The target is a plasmid stabilization protein from Acidobacteriota.

Target sequence: MRIRFLSLANREVDDAVQWYEAREEGLSREFLDELDRVVRLVRRYPFAGMQIEPDVRRFLFTRFPYSLIYGIDEETIVVIAVASQHREPTYWSDRI

Starting nanobody binder (numbered sequentially, not by an antibody scheme): EVQLVESGGGLVQAGGSLRLSCVASGIIVRDYPMAWYRQPPGNERDWVATIMRKVTDYADSVKGRFTVSRDNAKNTLYLQMNSLEPEDTATYYCWDRAHEIWGQGTLVTVSS

In silico complex, binder last:
């Protein structure tokens, strides 16, 4: 399936990359590798994420305290958020 | 099945300290995130601290006062709480990200 990131989701990726790079050399690359793994899994298995709202699913990053929040629109996966665990569970709800 | 058991809660005066423990009955994945949350009376669960590998992160309200750590040999997660305030009164929960499970909670009451 195709995949598209909302601009706010892209900013969340950039923020996470900066945060991890500041903490440990090479950790931001591991974060991006985990993101890429999750994206590939969701593209192949769009319903693998746990349904948390009508039309919204969550797939956990196992190695990092983040989740992919996404919806499915026709043949496109829309990434609504790359959500840190410490944020409110539904903080992204105004993006849909 | 992984089960998490918190302990170490109790009544403490403001300015005091407590150390919470969370013992896992299964394998804690050593490098994967584990976290402490807390639920004040009548409120929702709030994030407190996360440990992933050696990287730790804290809510602003506890930074500098609380320290999360773990002992992989004992399958145990710790929360050292110093300079406790009445606003720290809550049930404290351990969270295992890999299995998406909660412990039963341990109550911390901080009196003024």

All structures and binding outcomes here are computed predictions rather than measurements.

## Trial 1: positions 32 and 97

Q: What does Y32→W/R97→Y do to the starting nanobody?

A: The pair is predicted to be damaging. Originally, Y32 in CDR1 rests against target T62 and R63, while R97 in CDR3 hydrogen-bonds to the target backbone at F61, F64 and Y66, and to S67 and Q85. The variant has no reliable pose, so neither mutation can be singled out. The starting design remains the current lead.

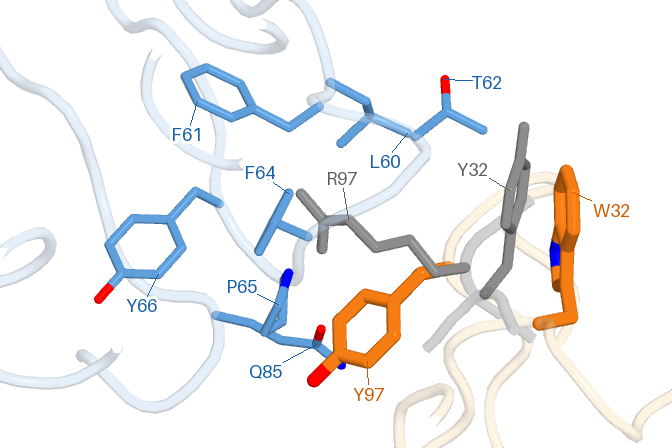
R97→Y/Y32→W laid onto the earlier pose near target F61, T62, F64 and Y66, with old side chains gray, new ones orange and target residues blue. Here and below, any dashes link polar atoms that lie close in one sampled model; the text goes by what most predictions agree on, which may be fewer bonds.

## Trial 2: positions 52 and 97

Q: How does M52→L/R97→G fare?

A: It scores above the starting design, and both mutations carry forward. In CDR2, L52 keeps methionine's packing against target Y20 and F64 but loses L27. G97 gives up arginine's network, bonding only to target Q85 through its own backbone, and binder A98 gains contact with target T62. With so much lost, the contacts do not readily explain the gain.

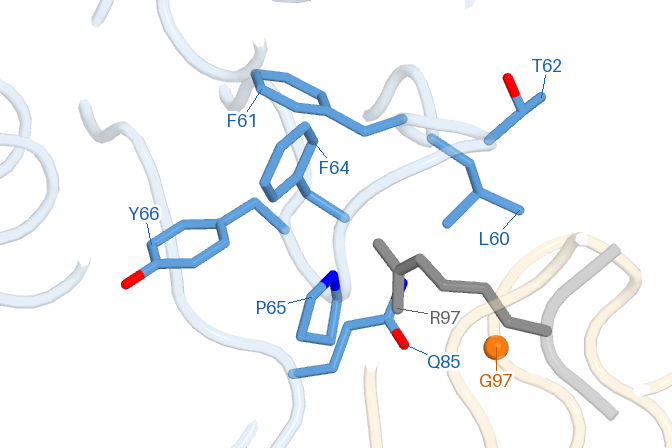
R97→G beside target F61, F64, Y66 and Q85.

## Trial 3: positions 56 and 97

Q: What happens with T56→S/G97→Q?

A: The calculation strongly favors it, making it the current lead. CDR2 position 56 only grazes target W19, before and after. Q97, however, lies against target L60, bonds to Q85 and restores the hydrogen bonds to the backbone of F61, F64 and Y66. Binder W47 and T50 also gain bonds to Q85. An uncharged amide that both donates and accepts hydrogen bonds plausibly suits this site, though glutamine is not tested apart from S56.

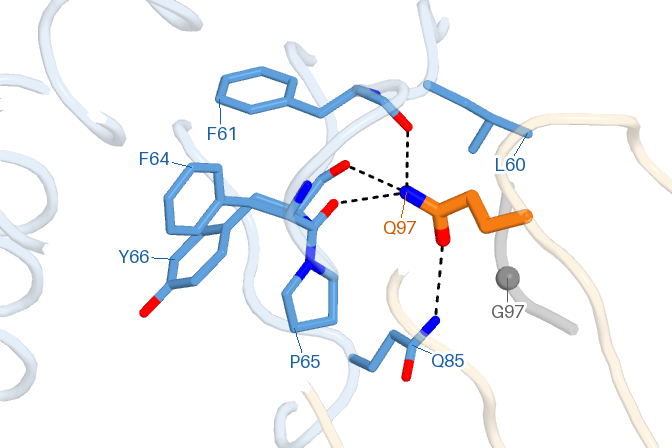
G97→Q among target L60, F61, F64, Y66 and Q85.

## Trial 4: position 55

Q: What is the effect of V55→H in CDR2?

A: It is predicted to be highly deleterious. Valine packs against W19 and R23 on a target helix. Histidine keeps R23 and adds a hydrogen bond to target E24, but both it and binder D57 lose contact with W19. The new polar bond apparently cannot make up for leaving the tryptophan.

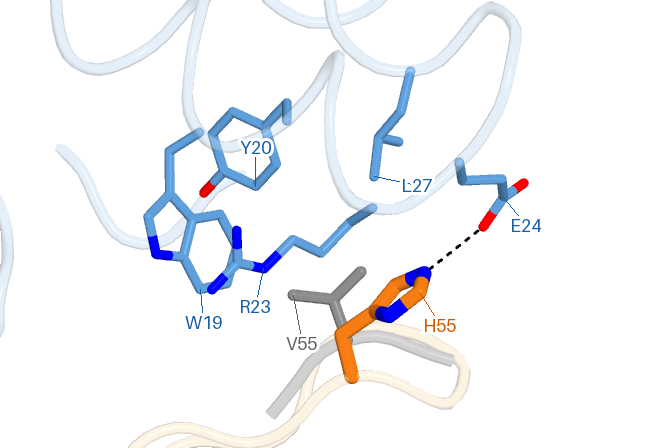
V55→H near target W19, R23 and E24.

## Trial 5: positions 32 and 33

Q: How does CDR1 respond to Y32→L/P33→S?

A: The variant scores far below the current lead. L32 loses tyrosine's contact with target T62, and S33 only brushes target R63, F64 and P65, where proline sat snugly. Binder R53 ends up near the like-charged target R63, and binder W47 and T50 lose their bonds to target Q85. Weaker CDR1 packing may shift the wider interface.

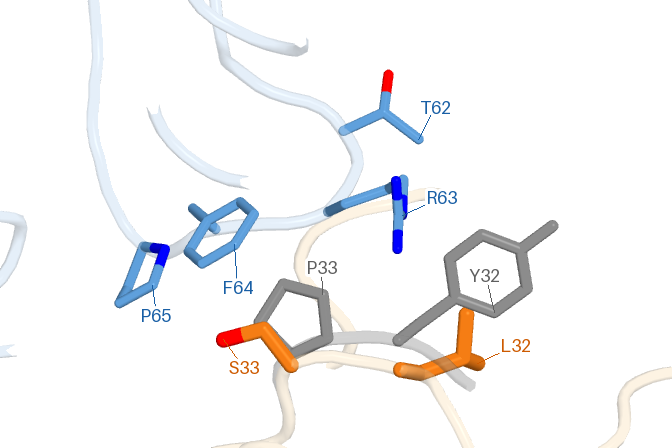
P33→S/Y32→L facing target T62, R63, F64 and P65.

## Trial 6: positions 32 and 58

Q: What about Y32→W/Y58→N?

A: This pair is heavily disfavored by the calculation. W32 touches target R63 in addition to T62, while N58 in CDR2 loses tyrosine's faint contact with target H86. These small differences do not account for the drop, and either mutation could be responsible.

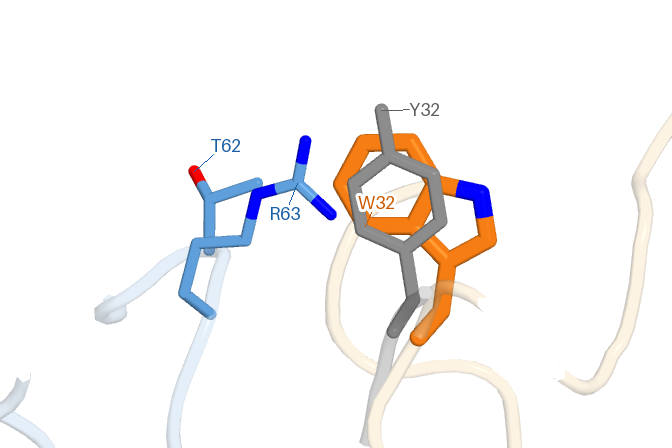
Y32→W beside target T62 and R63.

## Trial 7: position 97

Q: Where does Q97→L leave the design?

A: Far below the current lead in score, and without a dependable pose. Leucine is close to glutamine in size, but its side chain cannot hydrogen-bond to the target backbone at F61, F64 and Y66, or to Q85. Since glycine appeared in an earlier lead, the trouble may be placing nonpolar bulk against polar groups as much as losing the bonds.

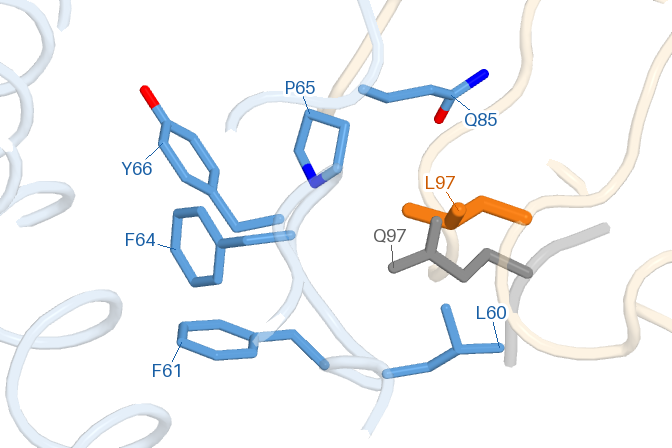
Q97→L near target L60, F61, F64, Y66 and Q85.

## Trial 8: positions 54 and 98

Q: What comes of K54→E/A98→L?

A: The combination is predicted to be very damaging, and no convincing complex emerges. In the current lead, K54 in CDR2 lightly touches target E24, and A98 in CDR3 sits against target T62. Glutamate could be repelled by E24, and leucine could crowd T62, but the effects cannot be separated.

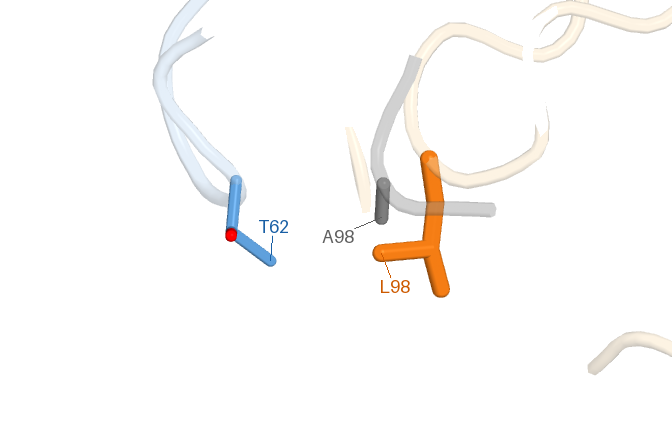
A98→L next to target T62.

## Trial 9: positions 50 and 98

Q: And if the pair is T50→H/A98→L?

A: It too scores far below the current lead, with an uncertain pose. T50 in CDR2 packs against target P65 and bonds to Q85, a spot where a histidine ring may not fit. A98→L, at target T62, is shared with the previous trial, which makes it a suspect without isolating it.

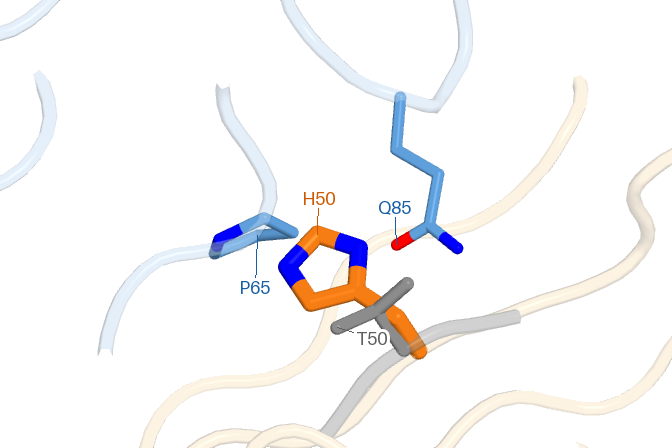
T50→H near target P65 and Q85.

## Trial 10: positions 32 and 53

Q: What does Y32→M/R53→M do?

A: It is predicted to be severely deleterious, leaving no trustworthy pose. R53 in CDR2 forms salt bridges with target E24 and E30, which uncharged methionine cannot reproduce. The tyrosine ring resting on target T62 disappears as well, so both changes may contribute.

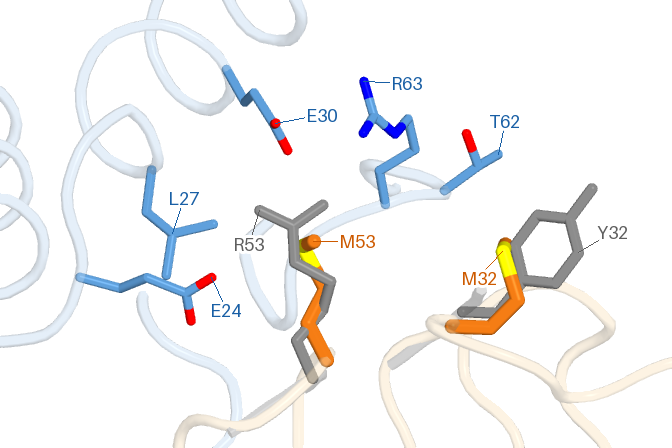
R53→M/Y32→M with target E24, E30, T62 and R63.

## Trial 11: position 58

Q: How does Y58→M compare?

A: It is predicted to be neutral, and the current lead keeps its tyrosine. Both side chains make only glancing contact with target H86. An aromatic ring therefore seems unnecessary here, though this does not show that the asparagine of trial 6 is harmless.

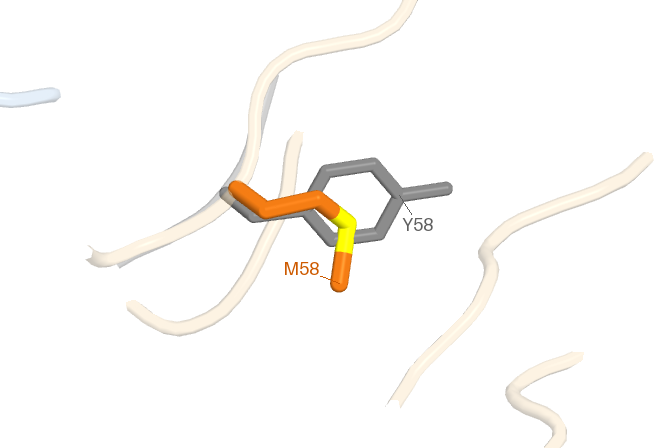
Y58→M, with no target residue close enough to be drawn.

## Trial 12: position 57

Q: What follows from D57→T in CDR2?

A: The calculation strongly disfavors it. Like aspartate, threonine touches target W19 and hydrogen-bonds to H86, and it adds packing on H86. Elsewhere, binder W47 loses its bond to target Q85. That loss may matter, or a carboxylate may suit the histidine better, but the contacts hardly explain so large a drop.

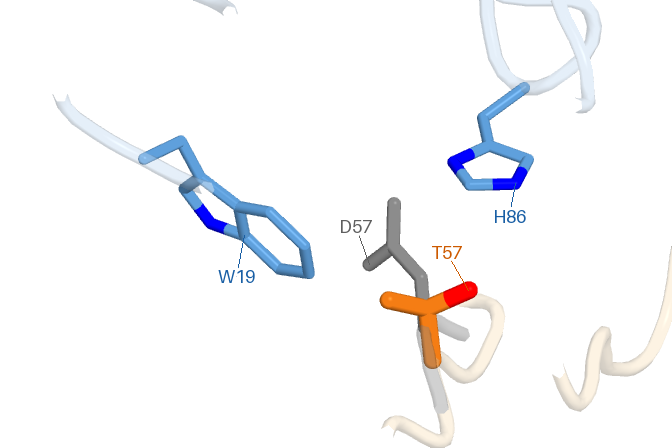
D57→T with target W19 and H86.

## Trial 13: position 50

Q: What does the calculation make of T50→N?

A: The mutation is predicted to be beneficial and joins the current lead. Asparagine preserves threonine's packing on target P65 and its hydrogen bond to Q85, while binder V55 gains contact with target Y20. The slightly longer polar side chain may let CDR2 settle more closely against the target helix.

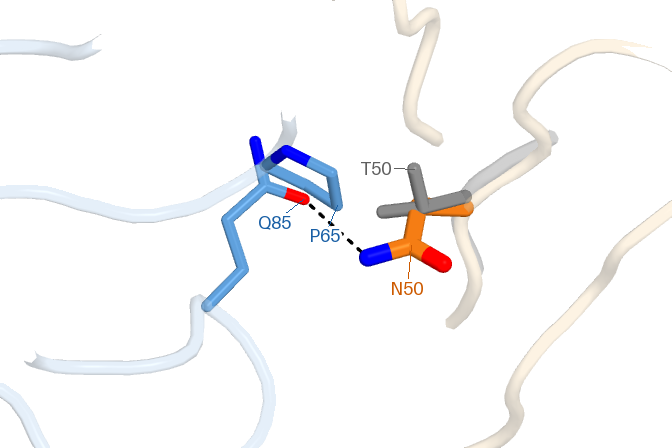
T50→N beside target P65 and Q85.

## Trial 14: positions 50 and 95

Q: How does N50→F/W95→F turn out?

A: It is predicted to be highly damaging, and the pose becomes unreliable. Phenylalanine at 50 adds bulk beside target P65 and cannot keep asparagine's bond to Q85. W95 in CDR3, which skims target L60 and Q85, shrinks at the same time, so the cause is unresolved.

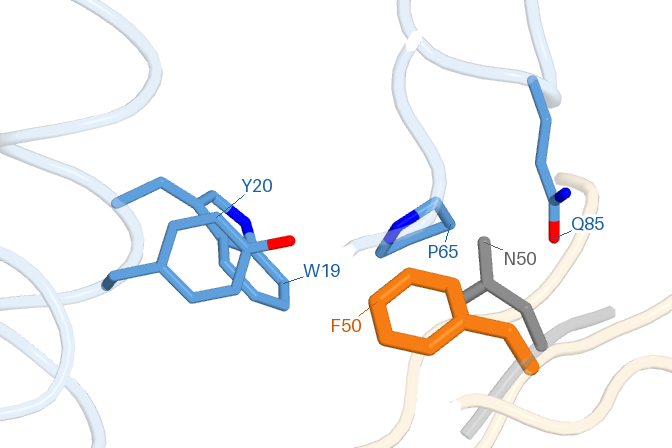
N50→F near target W19, Y20, P65 and Q85.

## Trial 15: position 50

Q: What happens with N50→Y alone?

A: It scores far below the current lead. Tyrosine still packs on target P65, but hydrogen-bonds to target Y20 instead of Q85, and binder V55 loses its contact with Y20. Taken with the histidine and phenylalanine variants, this suggests that position 50 suits a compact polar partner for Q85 better than a ring.

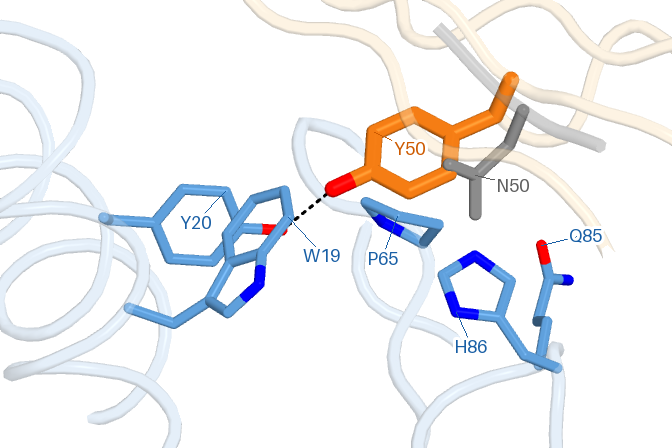
N50→Y among target W19, Y20, P65, Q85 and H86.

## Trial 16: positions 32 and 53

Q: What is the outcome of Y32→N/R53→Y?

A: The pair is sharply disfavored by the calculation, with no credible pose. Tyrosine at 53 lacks the charge that pairs with target E24 and E30, and asparagine at 32 offers less surface to target T62. As in trial 10, the two effects are entangled.

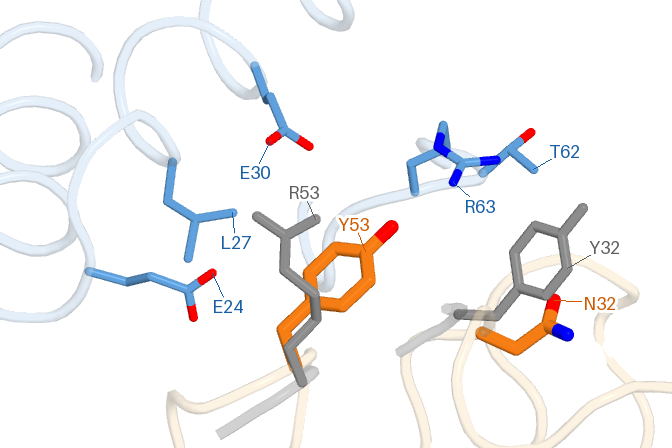
R53→Y/Y32→N laid onto the earlier pose near target E24, E30, T62 and R63.

## Trial 17: positions 33 and 97

Q: How does P33→F/Q97→E perform?

A: It is predicted to be strongly deleterious, and its placement on the target is uncertain. P33 nestles against the target loop from T62 to P65, where phenylalanine may be too large. Glutamate has glutamine's shape but, when charged, cannot donate hydrogen bonds to target backbone carbonyls around F61, F64 and Y66. Either change could be the cause.

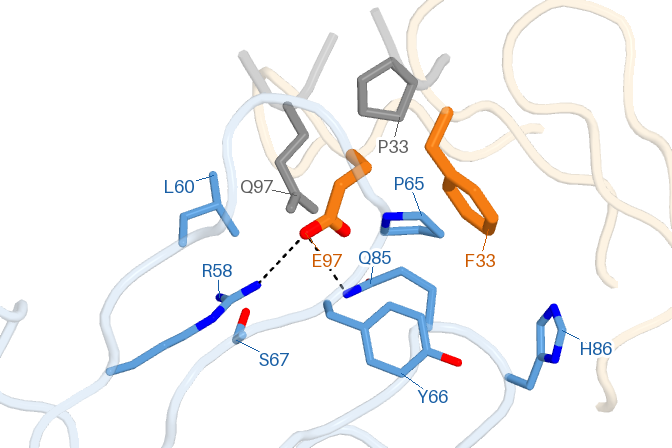
Q97→E/P33→F with target L60, P65, Y66, Q85 and H86.

## Trial 18: position 53

Q: What does R53→S do by itself?

A: It scores far below the current lead and yields no dependable pose. Serine has neither the reach nor the charge to form salt bridges with target E24 and E30. This isolates position 53, and suggests that losing arginine could be enough to explain the methionine and tyrosine variants too.

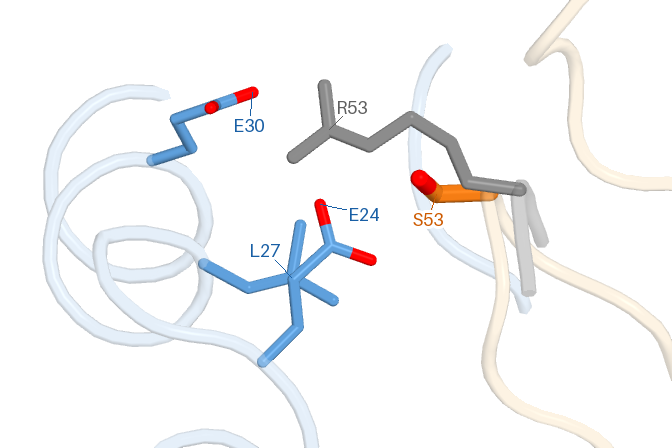
R53→S laid onto the earlier pose near target E24, L27 and E30.

## Trial 19: position 95

Q: What is the result of W95→V?

A: It is predicted to be very damaging. Tryptophan only skims target L60 and Q85, and valine makes no consistent contact. Around it, binder W47 loses both its packing and its bond to target Q85, and binder P33 loses target T62. New links, from binder Y37 to the Q85 backbone and from binder E100 to target R58, do not compensate. W95 probably helps position the residues that do the touching.

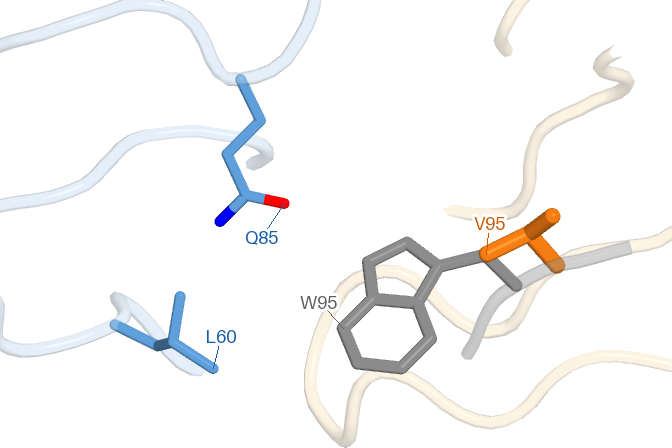
W95→V near target L60 and Q85.

## What this target wants from a binder

The best design overall comes from trial 13. It carries T50→N/M52→L/T56→S/R97→Q, scores far above the starting nanobody and has a confidently predicted interface.

Final sequence: EVQLVESGGGLVQAGGSLRLSCVASGIIVRDYPMAWYRQPPGNERDWVANILRKVSDYADSVKGRFTVSRDNAKNTLYLQMNSLEPEDTATYYCWDQAHEIWGQGTLVTVSS

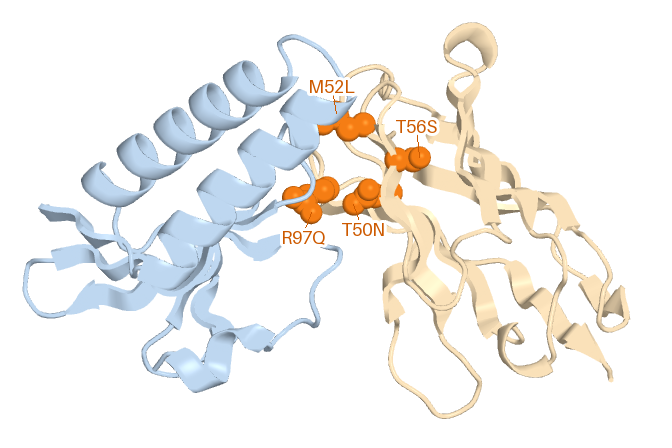
The whole final complex, with the target pale blue, the binder pale orange and side chains that differ from the start as orange spheres.

At the target loop around F61 to Y66, the predictions favor glutamine at binder position 97, bonding to the backbone and to Q85. They also favor a compact polar residue at binder position 50, with asparagine ahead of threonine. Binder W47 adds another bond to target Q85, and W95 appears to support this arrangement.

On the helical side, the predictions favor binder R53 pairing with target E24 and E30, nonpolar V55 against target W19, Y20, R23 and L27, and D57 against target W19 and H86. Binder L52 covers target F64, while binder Y32, P33 and A98 pack along the target loop. Those last three are only ever changed alongside other mutations, so their individual needs are less certain. Peripheral binder position 58 tolerates methionine.

The calculations disfavor rings at binder position 50, loss of the arginine at 53, histidine at 55, threonine at 57, valine at 95 and leucine at 97. A new hydrogen bond is not enough on its own: the predictions favor changes that preserve the bonds to target Q85, the salt bridges to E24 and E30, and the packing on W19.